Q: What is the target?

A: An AlpA family phage regulatory protein from Pseudomonadota, or possibly one domain of it. The site combines a loop near its N-terminus, a second loop further along, and two helix residues.

Q: The target sequence is MPSAYQSTKDLCERFRCSSRTLFRRMRRADNPFPAPAIAHAGSFNLWDADEVSAWETHERERSRNALTSFPAAASLGGQP

The starting binder, a nanobody, is QVQLVESGGGVVQAGGSLRLSCAASGSGSTIVATAWYRQAPGNVRRLVAAILLRNGTPNYEDSVRGRFTISRDNAENTVSLQMNSLKPEDTAIYYCNVITRPYSGRLYQLSWGQGTQVTVSS

This is the structural model for those sequences.
Amino acid sequence: MPSAYQSTKDLCERFRCSSRTLFRRMRRADNPFPAPAIAHAGSFNLWDADEVSAWETHERERSRNALTSFPAAASLGGQP
Amino acid sequence: QVQLVESGGGVVQAGGSLRLSCAASGSGSTIVATAWYRQAPGNVRRLVAAILLRNGTPNYEDSVRGRFTISRDNAENTVSLQMNSLKPEDTAIYYCNVITRPYSGRLYQLSWGQGTQVTVSS
Repeated sequence: MPSAYQSTKDLCERFRCSSRTLFRRMRRADNPFPAPAIAHAGSFNLWDADEVSAWETHERERSRNALTSFPAAASLGGQP
Repeated sequence: QVQLVESGGGVVQAGGSLRLSCAASGSGSTIVATAWYRQAPGNVRRLVAAILLRNGTPNYEDSVRGRFTISRDNAENTVSLQMNSLKPEDTAIYYCNVITRPYSGRLYQLSWGQGTQVTVSS
């Protein structure tokens, strides 16, 4: 599949957040937001869309596990 | 869809010069940046030089700064890499790269040329 990229503006629209929030997520210890794959002089940053989607999937899993950390919920199945 | 045509590679003695050119054509996309990458035998492809087409300052790998110059030609919609003071370490396949935004798409895409060999003999 061809690689596809998103700008800072695209990501702010996708996640309904500020660029400041986006960069703060990059500094998190647990599941940090990925670094830009392309950074040219002149301050254009591009993120690999697949890396962003993988981060989002992992982030949803983190949130679901925090809500269902009780072992019985985990043993019922239905997890990917 | 953007099509890339590269030219200018070849064999040259150390200290010599070459000029690589990359012509981009196509419809349905806006070109926002161009770059040259190179890949030496046994190594990964690395950025050599890049430029944003509208307002970008050229960016260079440290080892080529002062020797290579990336430039664009508005009339021909081409980007060039002038390579001066060539060294045997510059021997590699050089690839033209463009970053585009399709009119109908929401994502940026990269397009690559086929590559052109540059060989610098001592």

How do they meet?

A: Counting sequentially along each chain, without an antibody numbering scheme, the binder's CDR3 lies along target Ala4 to Ser7 and reaches Asp10 and Leu46. Its CDR2 meets target His40, Ala41 and Phe44. Nothing here is measured in a lab: all structures and outcomes come from a prediction model. Each design makes replacements in the template, the best binder so far.

Q: Assume Leu52 to Thr, Ile99 to Leu and Tyr108 to Ser are introduced. Is binding predicted to drop?

A: Yes, it is predicted to drop, and the binder has no reliable placement. In the template, Leu52 rests on target Phe44 and Ile99 on target Leu46. Tyr108 forms a backbone-to-backbone hydrogen bond with target Tyr5 and packs against Tyr5, Gln6, Ser7 and Leu46. Serine is probably too small to cover that surface, though any of the replacements may contribute.

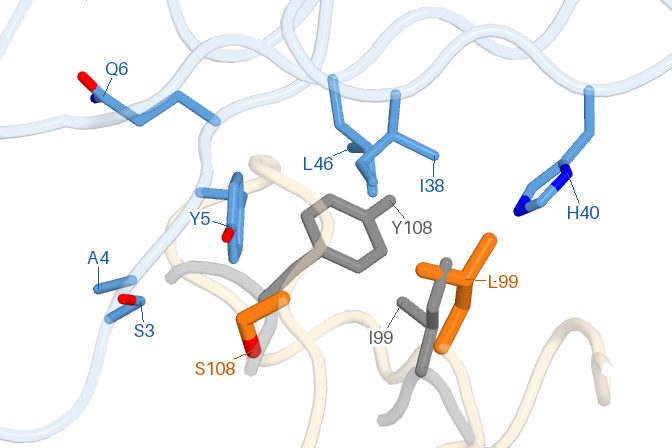
Tyr108 to Ser and Ile99 to Leu, overlaid on the template's pose near target Tyr5 and Leu46, with old side chains gray, new ones orange and target residues blue. These views use one predicted model apiece and draw its polar contacts as dashes; only those that persist from model to model count as bonds in the text.

Q: Tell me what Leu110 to Pro does to affinity.

A: It lowers predicted affinity and leaves the pose uncertain. Leu110 packs against target Tyr5. Proline restricts the backbone and lacks an amide hydrogen, so it may distort this stretch of CDR3.

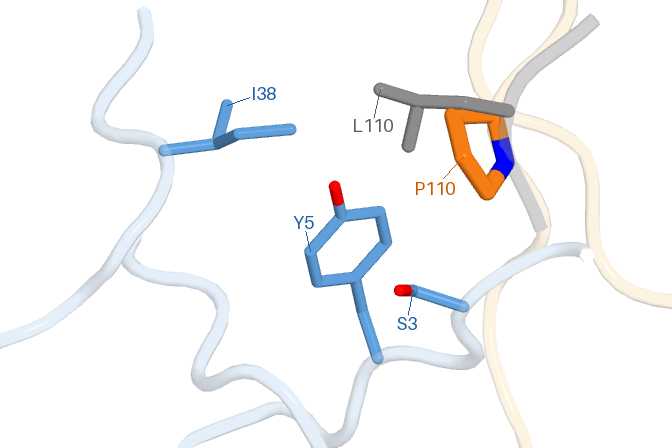
Leu110 to Pro, with target Ser3, Tyr5 and Ile38.

Q: Do Tyr103 to Leu, Gly105 to Thr and Tyr108 to His tend to improve or spoil binding?

A: They tend to spoil predicted binding, and no dependable pose emerges. Only Tyr108 has steady target contacts in the template. The smaller, more polar histidine may pack less well there, or losing the flexible glycine may reshape the loop.

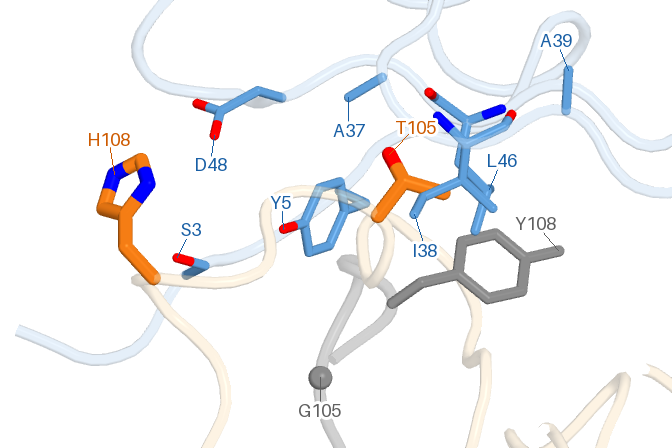
Tyr108 to His and Gly105 to Thr, overlaid on the template's pose near target Tyr5 and Leu46.

Q: Is Leu52 to Asn bad news for binding?

A: No, it is predicted to be about neutral. Leucine packs against target Phe44, while asparagine only grazes Ser43 and Phe44, suggesting this hydrophobic contact matters little here. The template keeps leucine.

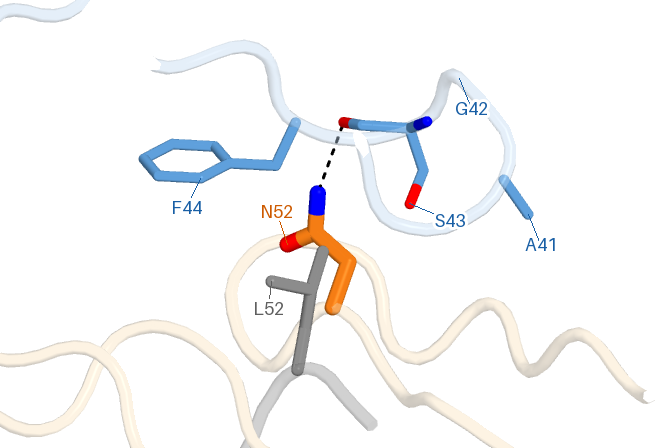
Leu52 to Asn, with target Ser43 and Phe44.

Q: Does the Leu107 to Phe design retain less affinity than the template?

A: No, it is predicted to hold more, and it becomes the template. Phenylalanine keeps leucine's contacts with target Ala4 and Gln6 and also reaches Ala49. Its broad ring probably covers the small alanine side chains more fully. Elsewhere, binder Tyr37 gains a hydrogen bond to target His40.

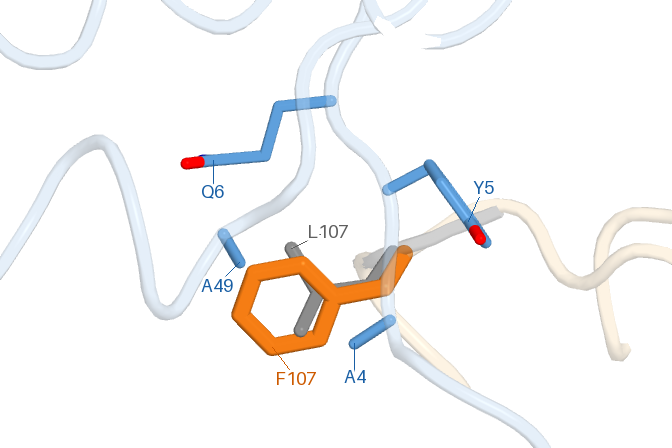
Leu107 to Phe, with target Ala4, Gln6 and Ala49.

Q: With Leu52 to Ile, Arg101 to His and Leu110 to Ile, is binding predicted to drop?

A: Yes, it is predicted to fall. Ile52 adds target Ser43 to its Phe44 contact, and Ile110 adds target Leu46 to Tyr5 and Ile38. But histidine, shorter and mostly uncharged, loses arginine's salt bridge to target Asp10, and binder Tyr37 loses its hydrogen bond. Those losses plausibly outweigh the extra packing.

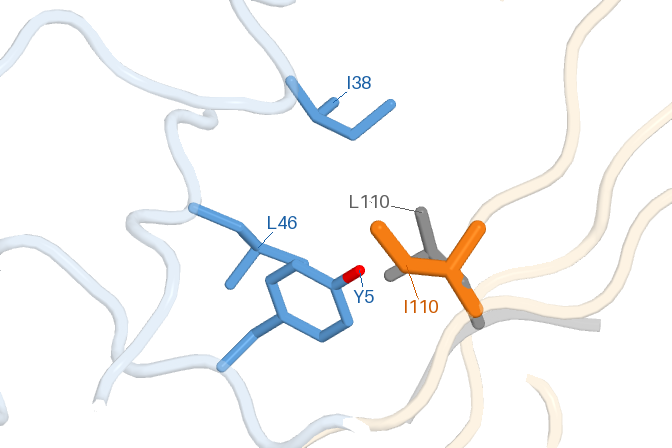
Leu110 to Ile, with target Tyr5, Ile38 and Leu46.

Q: What do Ile31 to Val and Gln109 to Tyr do to affinity?

A: They raise it in the prediction, and both enter the template. Glutamine only brushes target Ser3 and Tyr5, whereas tyrosine packs against Ser3 and Ala4, offering the loop a flat surface. Binder position 31 has no steady contact before or after, so tyrosine is the likelier cause, though it is not tested alone.

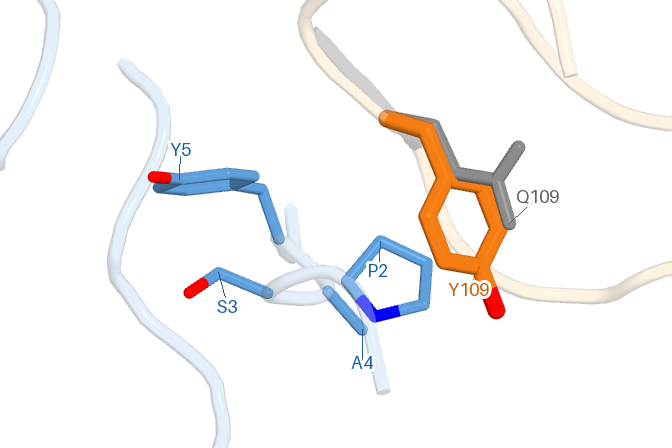
Gln109 to Tyr, with target Ser3, Ala4 and Tyr5.

Q: Do Phe107 to Glu, Tyr108 to Arg and Tyr109 to Phe improve or spoil binding?

A: They spoil predicted binding badly, leaving no trustworthy pose. These three residues cover target Ser3 to Ser7, with Tyr108 also touching Phe44 and Leu46. Putting two charges against this uncharged surface is probably costly, since they would shed water with little in return.

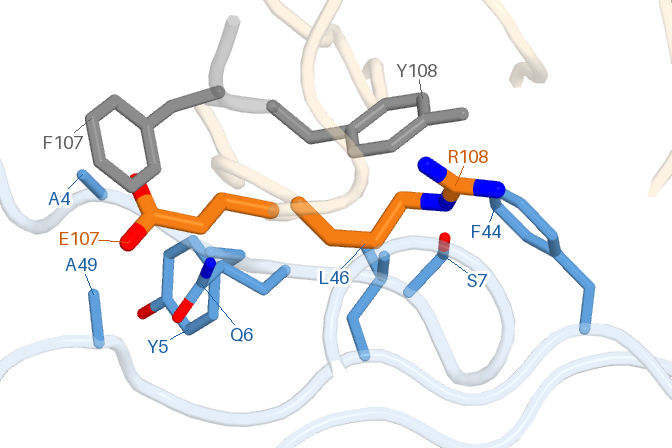
Tyr108 to Arg and Phe107 to Glu, overlaid on the template's pose near target Ala4, Tyr5 and Leu46.

Q: Are Ile99 to Val and Tyr109 to Lys bad news?

A: Yes, predicted binding suffers. The shorter valine keeps target Leu46 but loses Phe44. Lysine gives up the ring's packing on target Ser3 and Ala4 and just skims Tyr5. Binder Ala33 and Tyr37 pick up target Phe44 and Ile38, respectively, apparently without compensating.

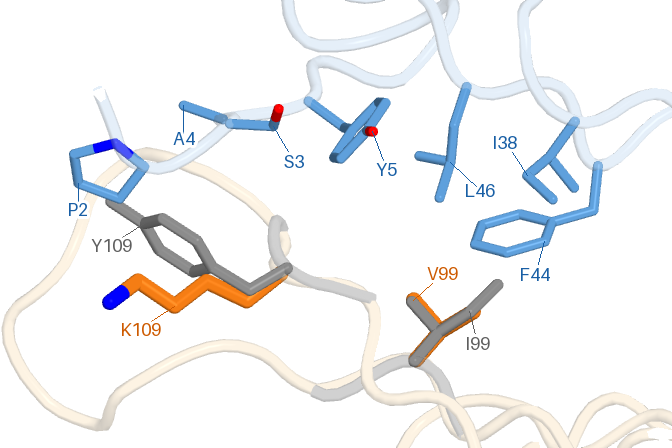
Ile99 to Val and Tyr109 to Lys, with target Ser3, Ala4, Phe44 and Leu46.

Q: Does a design with Asn97 to Gly, Arg101 to Gly and Tyr109 to Ser retain less affinity?

A: Yes, far less is predicted, and its placement is unresolved. Asn97 has no steady target contact, but the other replacements remove the side chains that pair with target Asp10 and cover Ser3 and Ala4. Two new glycines may also loosen CDR3.

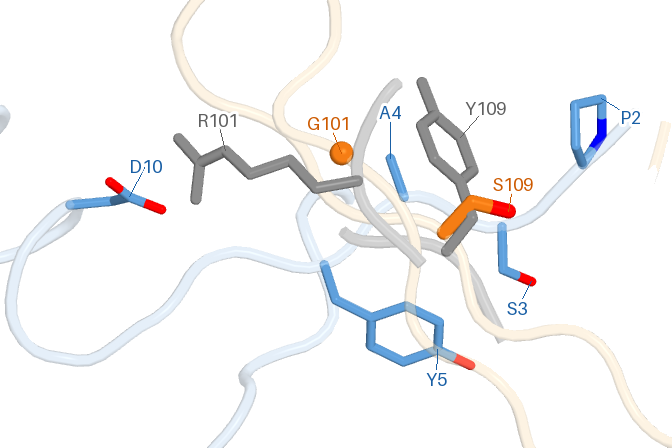
Tyr109 to Ser and Arg101 to Gly, with target Ser3, Ala4 and Asp10.

Q: Assume Phe107 to Leu and Tyr108 to His are introduced. Does predicted binding drop?

A: Yes, predicted binding drops sharply, with no settled pose. Position 107 reverts to the leucine that previously falls short of target Ala49, while histidine puts a more polar ring where tyrosine meets target Tyr5, Phe44 and Leu46. Weakening two neighbors at once may undermine CDR3's hold.

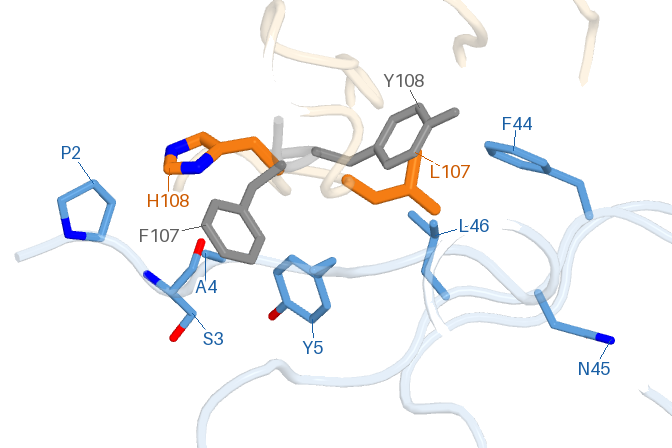
Phe107 to Leu and Tyr108 to His, overlaid on the template's pose near target Ala4, Tyr5 and Leu46.

Q: Tell me what Asn59 to Arg, Tyr108 to Asn and Leu110 to Gly do to affinity.

A: They lower predicted affinity greatly, and the model cannot place the binder with confidence. Asparagine and glycine strip away hydrophobic surface that meets target Tyr5, Ile38 and Leu46. Arginine might also crowd target Ala41, where Asn59 rests.

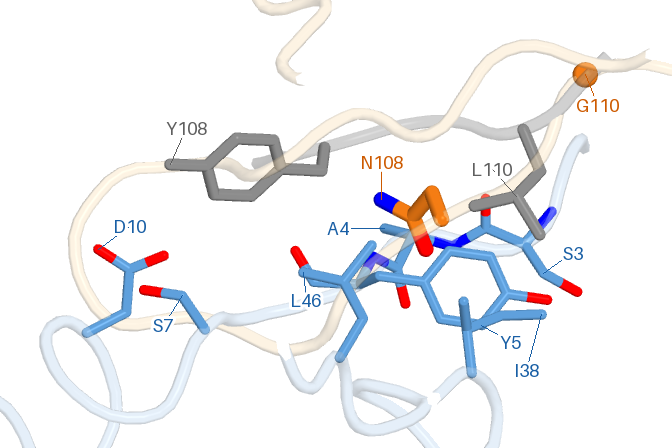
Tyr108 to Asn and Leu110 to Gly, overlaid on the template's pose near target Tyr5, Ile38 and Leu46.

Q: Do Ala33 to Ile, Tyr108 to Leu and Leu110 to Gln tend to improve or spoil binding?

A: They tend to improve predicted binding, and all three join the template. In CDR1, Ala33 hardly reaches target His40, while isoleucine packs against both His40 and Phe44. Leu108 keeps the backbone hydrogen bond and the packing on target Tyr5 and Ser7, but gives up Phe44 and Leu46. Gln110 only grazes target Tyr5 and Ile38.

Binder Tyr37, Asn59 and Ile99 also lose their contacts with target His40, Ala41 and Phe44, respectively. Ile33's new packing may outweigh all this, but no design isolates it.

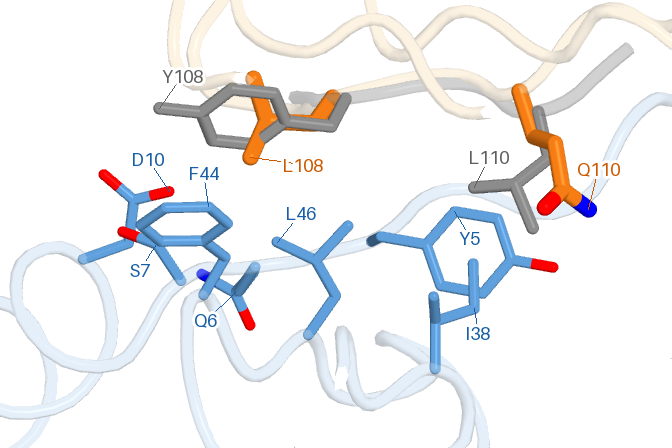
Tyr108 to Leu and Leu110 to Gln, with target Tyr5, Ser7, Ile38 and Leu46.

Q: Are Ile51 to Met and Arg101 to Phe bad news for binding?

A: Yes, predicted binding suffers heavily. Methionine loses only a faint touch on target Phe44, but phenylalanine cannot pair with target Asp10 and finds no steady contact. The missing salt bridge is the likelier cause, and it comes despite contacts regained by binder Tyr37, Asn59 and Gln110.

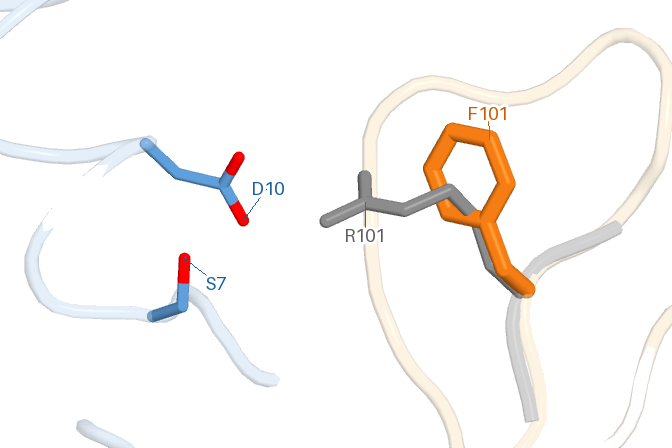
Arg101 to Phe, with target Ser7 and Asp10.

Q: Does a design with Thr57 to Ile, Arg101 to Glu and Leu108 to Tyr retain less affinity?

A: Yes, it is predicted to retain less. Tyr108 recovers target Phe44 and Leu46, and binder Val32 gains Phe44, but Ile57 loses threonine's contact with that ring. Glutamate breaks the salt bridge and may be repelled by target Asp10, which shares its charge.

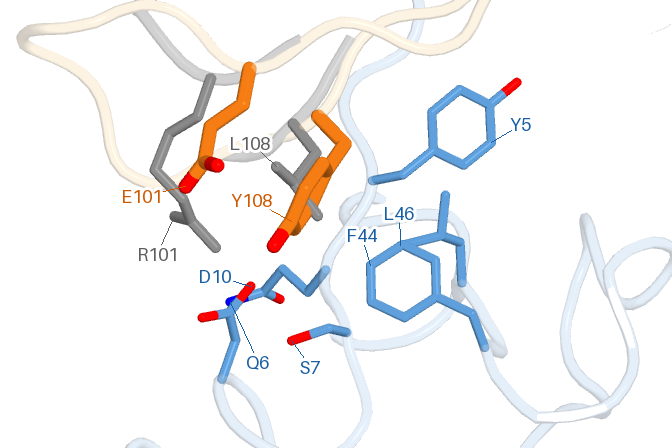
Leu108 to Tyr and Arg101 to Glu, with target Tyr5, Asp10, Phe44 and Leu46.

Q: Suppose Ala35 to Ile, Ile99 to Leu and Phe107 to Leu are introduced. Is binding predicted to drop?

A: Yes, it is predicted to drop steeply. Leu107 keeps target Ala4 and Gln6 but loses Ala49, reversing the earlier gain. Leu99 adds target Tyr5 to Leu46, and binder position 35 trades a light touch on target His40 for one on Ile38. These contacts do not fully explain so large a decline.

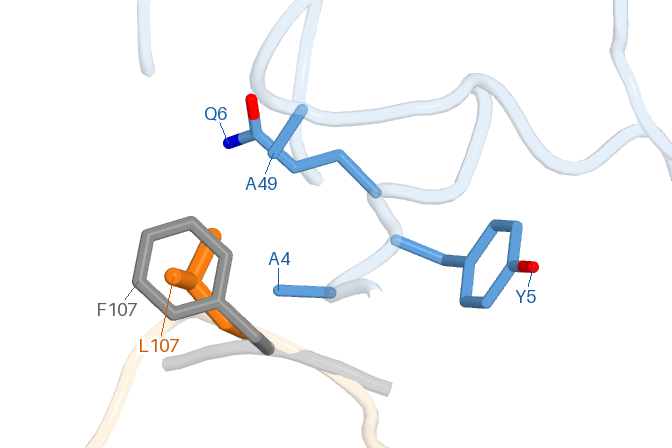
Phe107 to Leu, with target Ala4, Gln6 and Ala49.

Q: What does Leu108 to Trp do to affinity?

A: It lowers predicted affinity. Tryptophan keeps leucine's contacts, adds target Gln6, Phe44 and Leu46, and hydrogen bonds to Asp10. However, binder Leu52 loses target Phe44. The bulky ring may shift the fit, but the contacts alone do not account for the result.

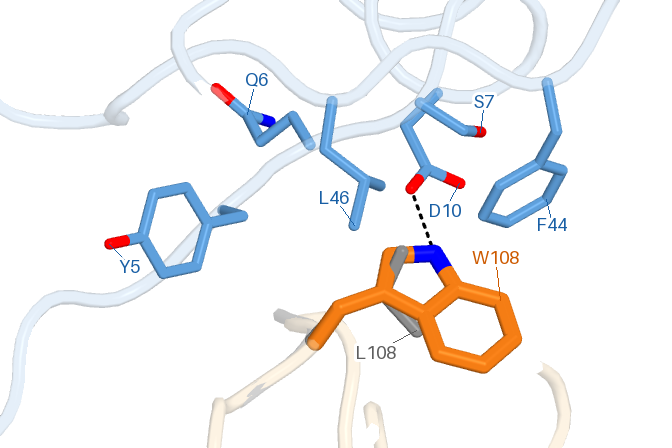
Leu108 to Trp, with target Tyr5, Asp10, Phe44 and Leu46.

Q: Do Ala35 to His, Leu108 to Val and Tyr109 to Phe improve or spoil binding?

A: They spoil it in the prediction. His35 packs against target His40, which alanine only brushes. Val108 keeps its hold on target Tyr5 but swaps Ser7 for Leu46, and Phe109 still covers target Ser3 and Ala4. No clear cause stands out.

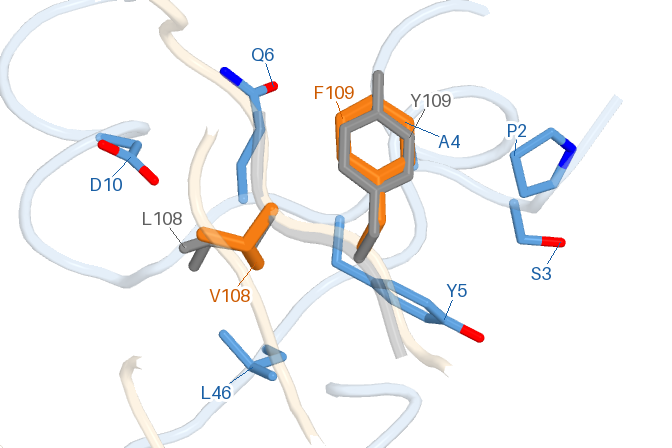
Leu108 to Val and Tyr109 to Phe, with target Ser3, Ala4, Tyr5 and Leu46.

Q: Is Tyr109 to Trp bad news for binding?

A: Yes, predicted binding weakens. Tryptophan keeps target Ser3 and Ala4 and adds Pro2, while binder Gln110 gains packing on target Tyr5. The added contacts leave the decline unexplained, though tyrosine's size or hydroxyl may suit this spot better.

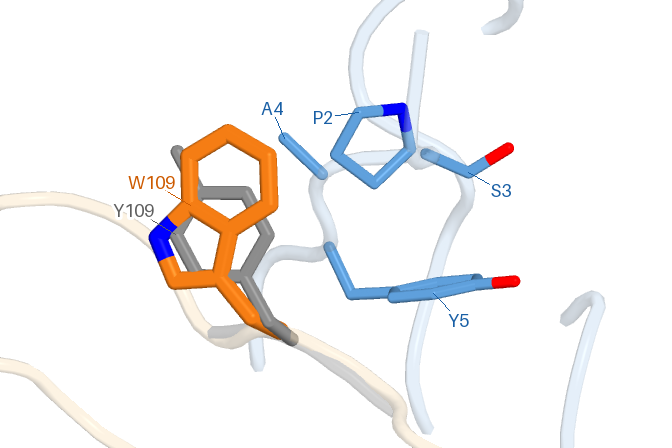
Tyr109 to Trp, with target Pro2, Ser3 and Ala4.

Q: Which design is best overall?

A: The one carrying Ile31 to Val, Ala33 to Ile, Leu107 to Phe, Tyr108 to Leu, Gln109 to Tyr and Leu110 to Gln. It is predicted to bind far better than the start, with moderate confidence in its interface.

Its sequence is QVQLVESGGGVVQAGGSLRLSCAASGSGSTVVITAWYRQAPGNVRRLVAAILLRNGTPNYEDSVRGRFTISRDNAENTVSLQMNSLKPEDTAIYYCNVITRPYSGRFLYQSWGQGTQVTVSS

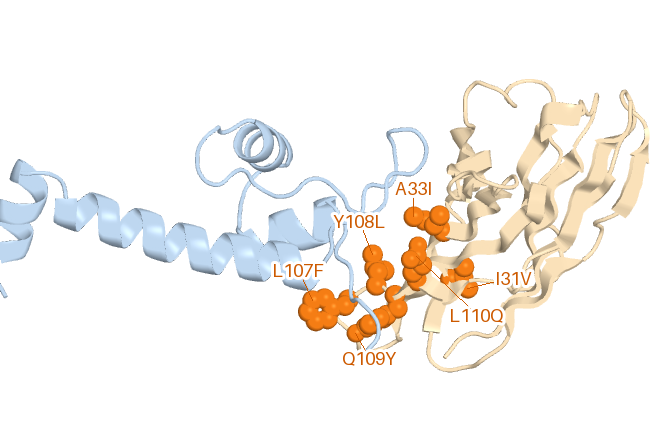
The final complex, with the target pale blue, the binder pale orange and side chains that differ from the start as orange spheres.

Q: What does this target want from a binder?

A: The predictions favor a CDR3 that lies along the target's N-terminal loop. Phe107 covers target Ala4, Gln6 and Ala49, and is the one gain shown by a lone replacement. Position 108 bonds to target Tyr5 through its backbone and suits leucine or tyrosine, while Tyr109 covers target Ser3 and Ala4. Arg101 supplies a long, positive side chain for target Asp10; every design without it fares worse, although each has other replacements too.

At the second loop, the predictions favor moderately sized hydrophobic side chains: binder Ile33 against target His40 and Phe44, and Ile99 against target Leu46. Binder Leu47, Ala50, Leu52, Thr57 and Asn59 complete that patch, with position 52 tolerating asparagine.

They disfavor proline at 110 and tryptophan at 108 or 109. Judging from combined replacements, charged or small polar residues at 107 to 109 are also best avoided. More contacts alone do not ensure better predicted binding.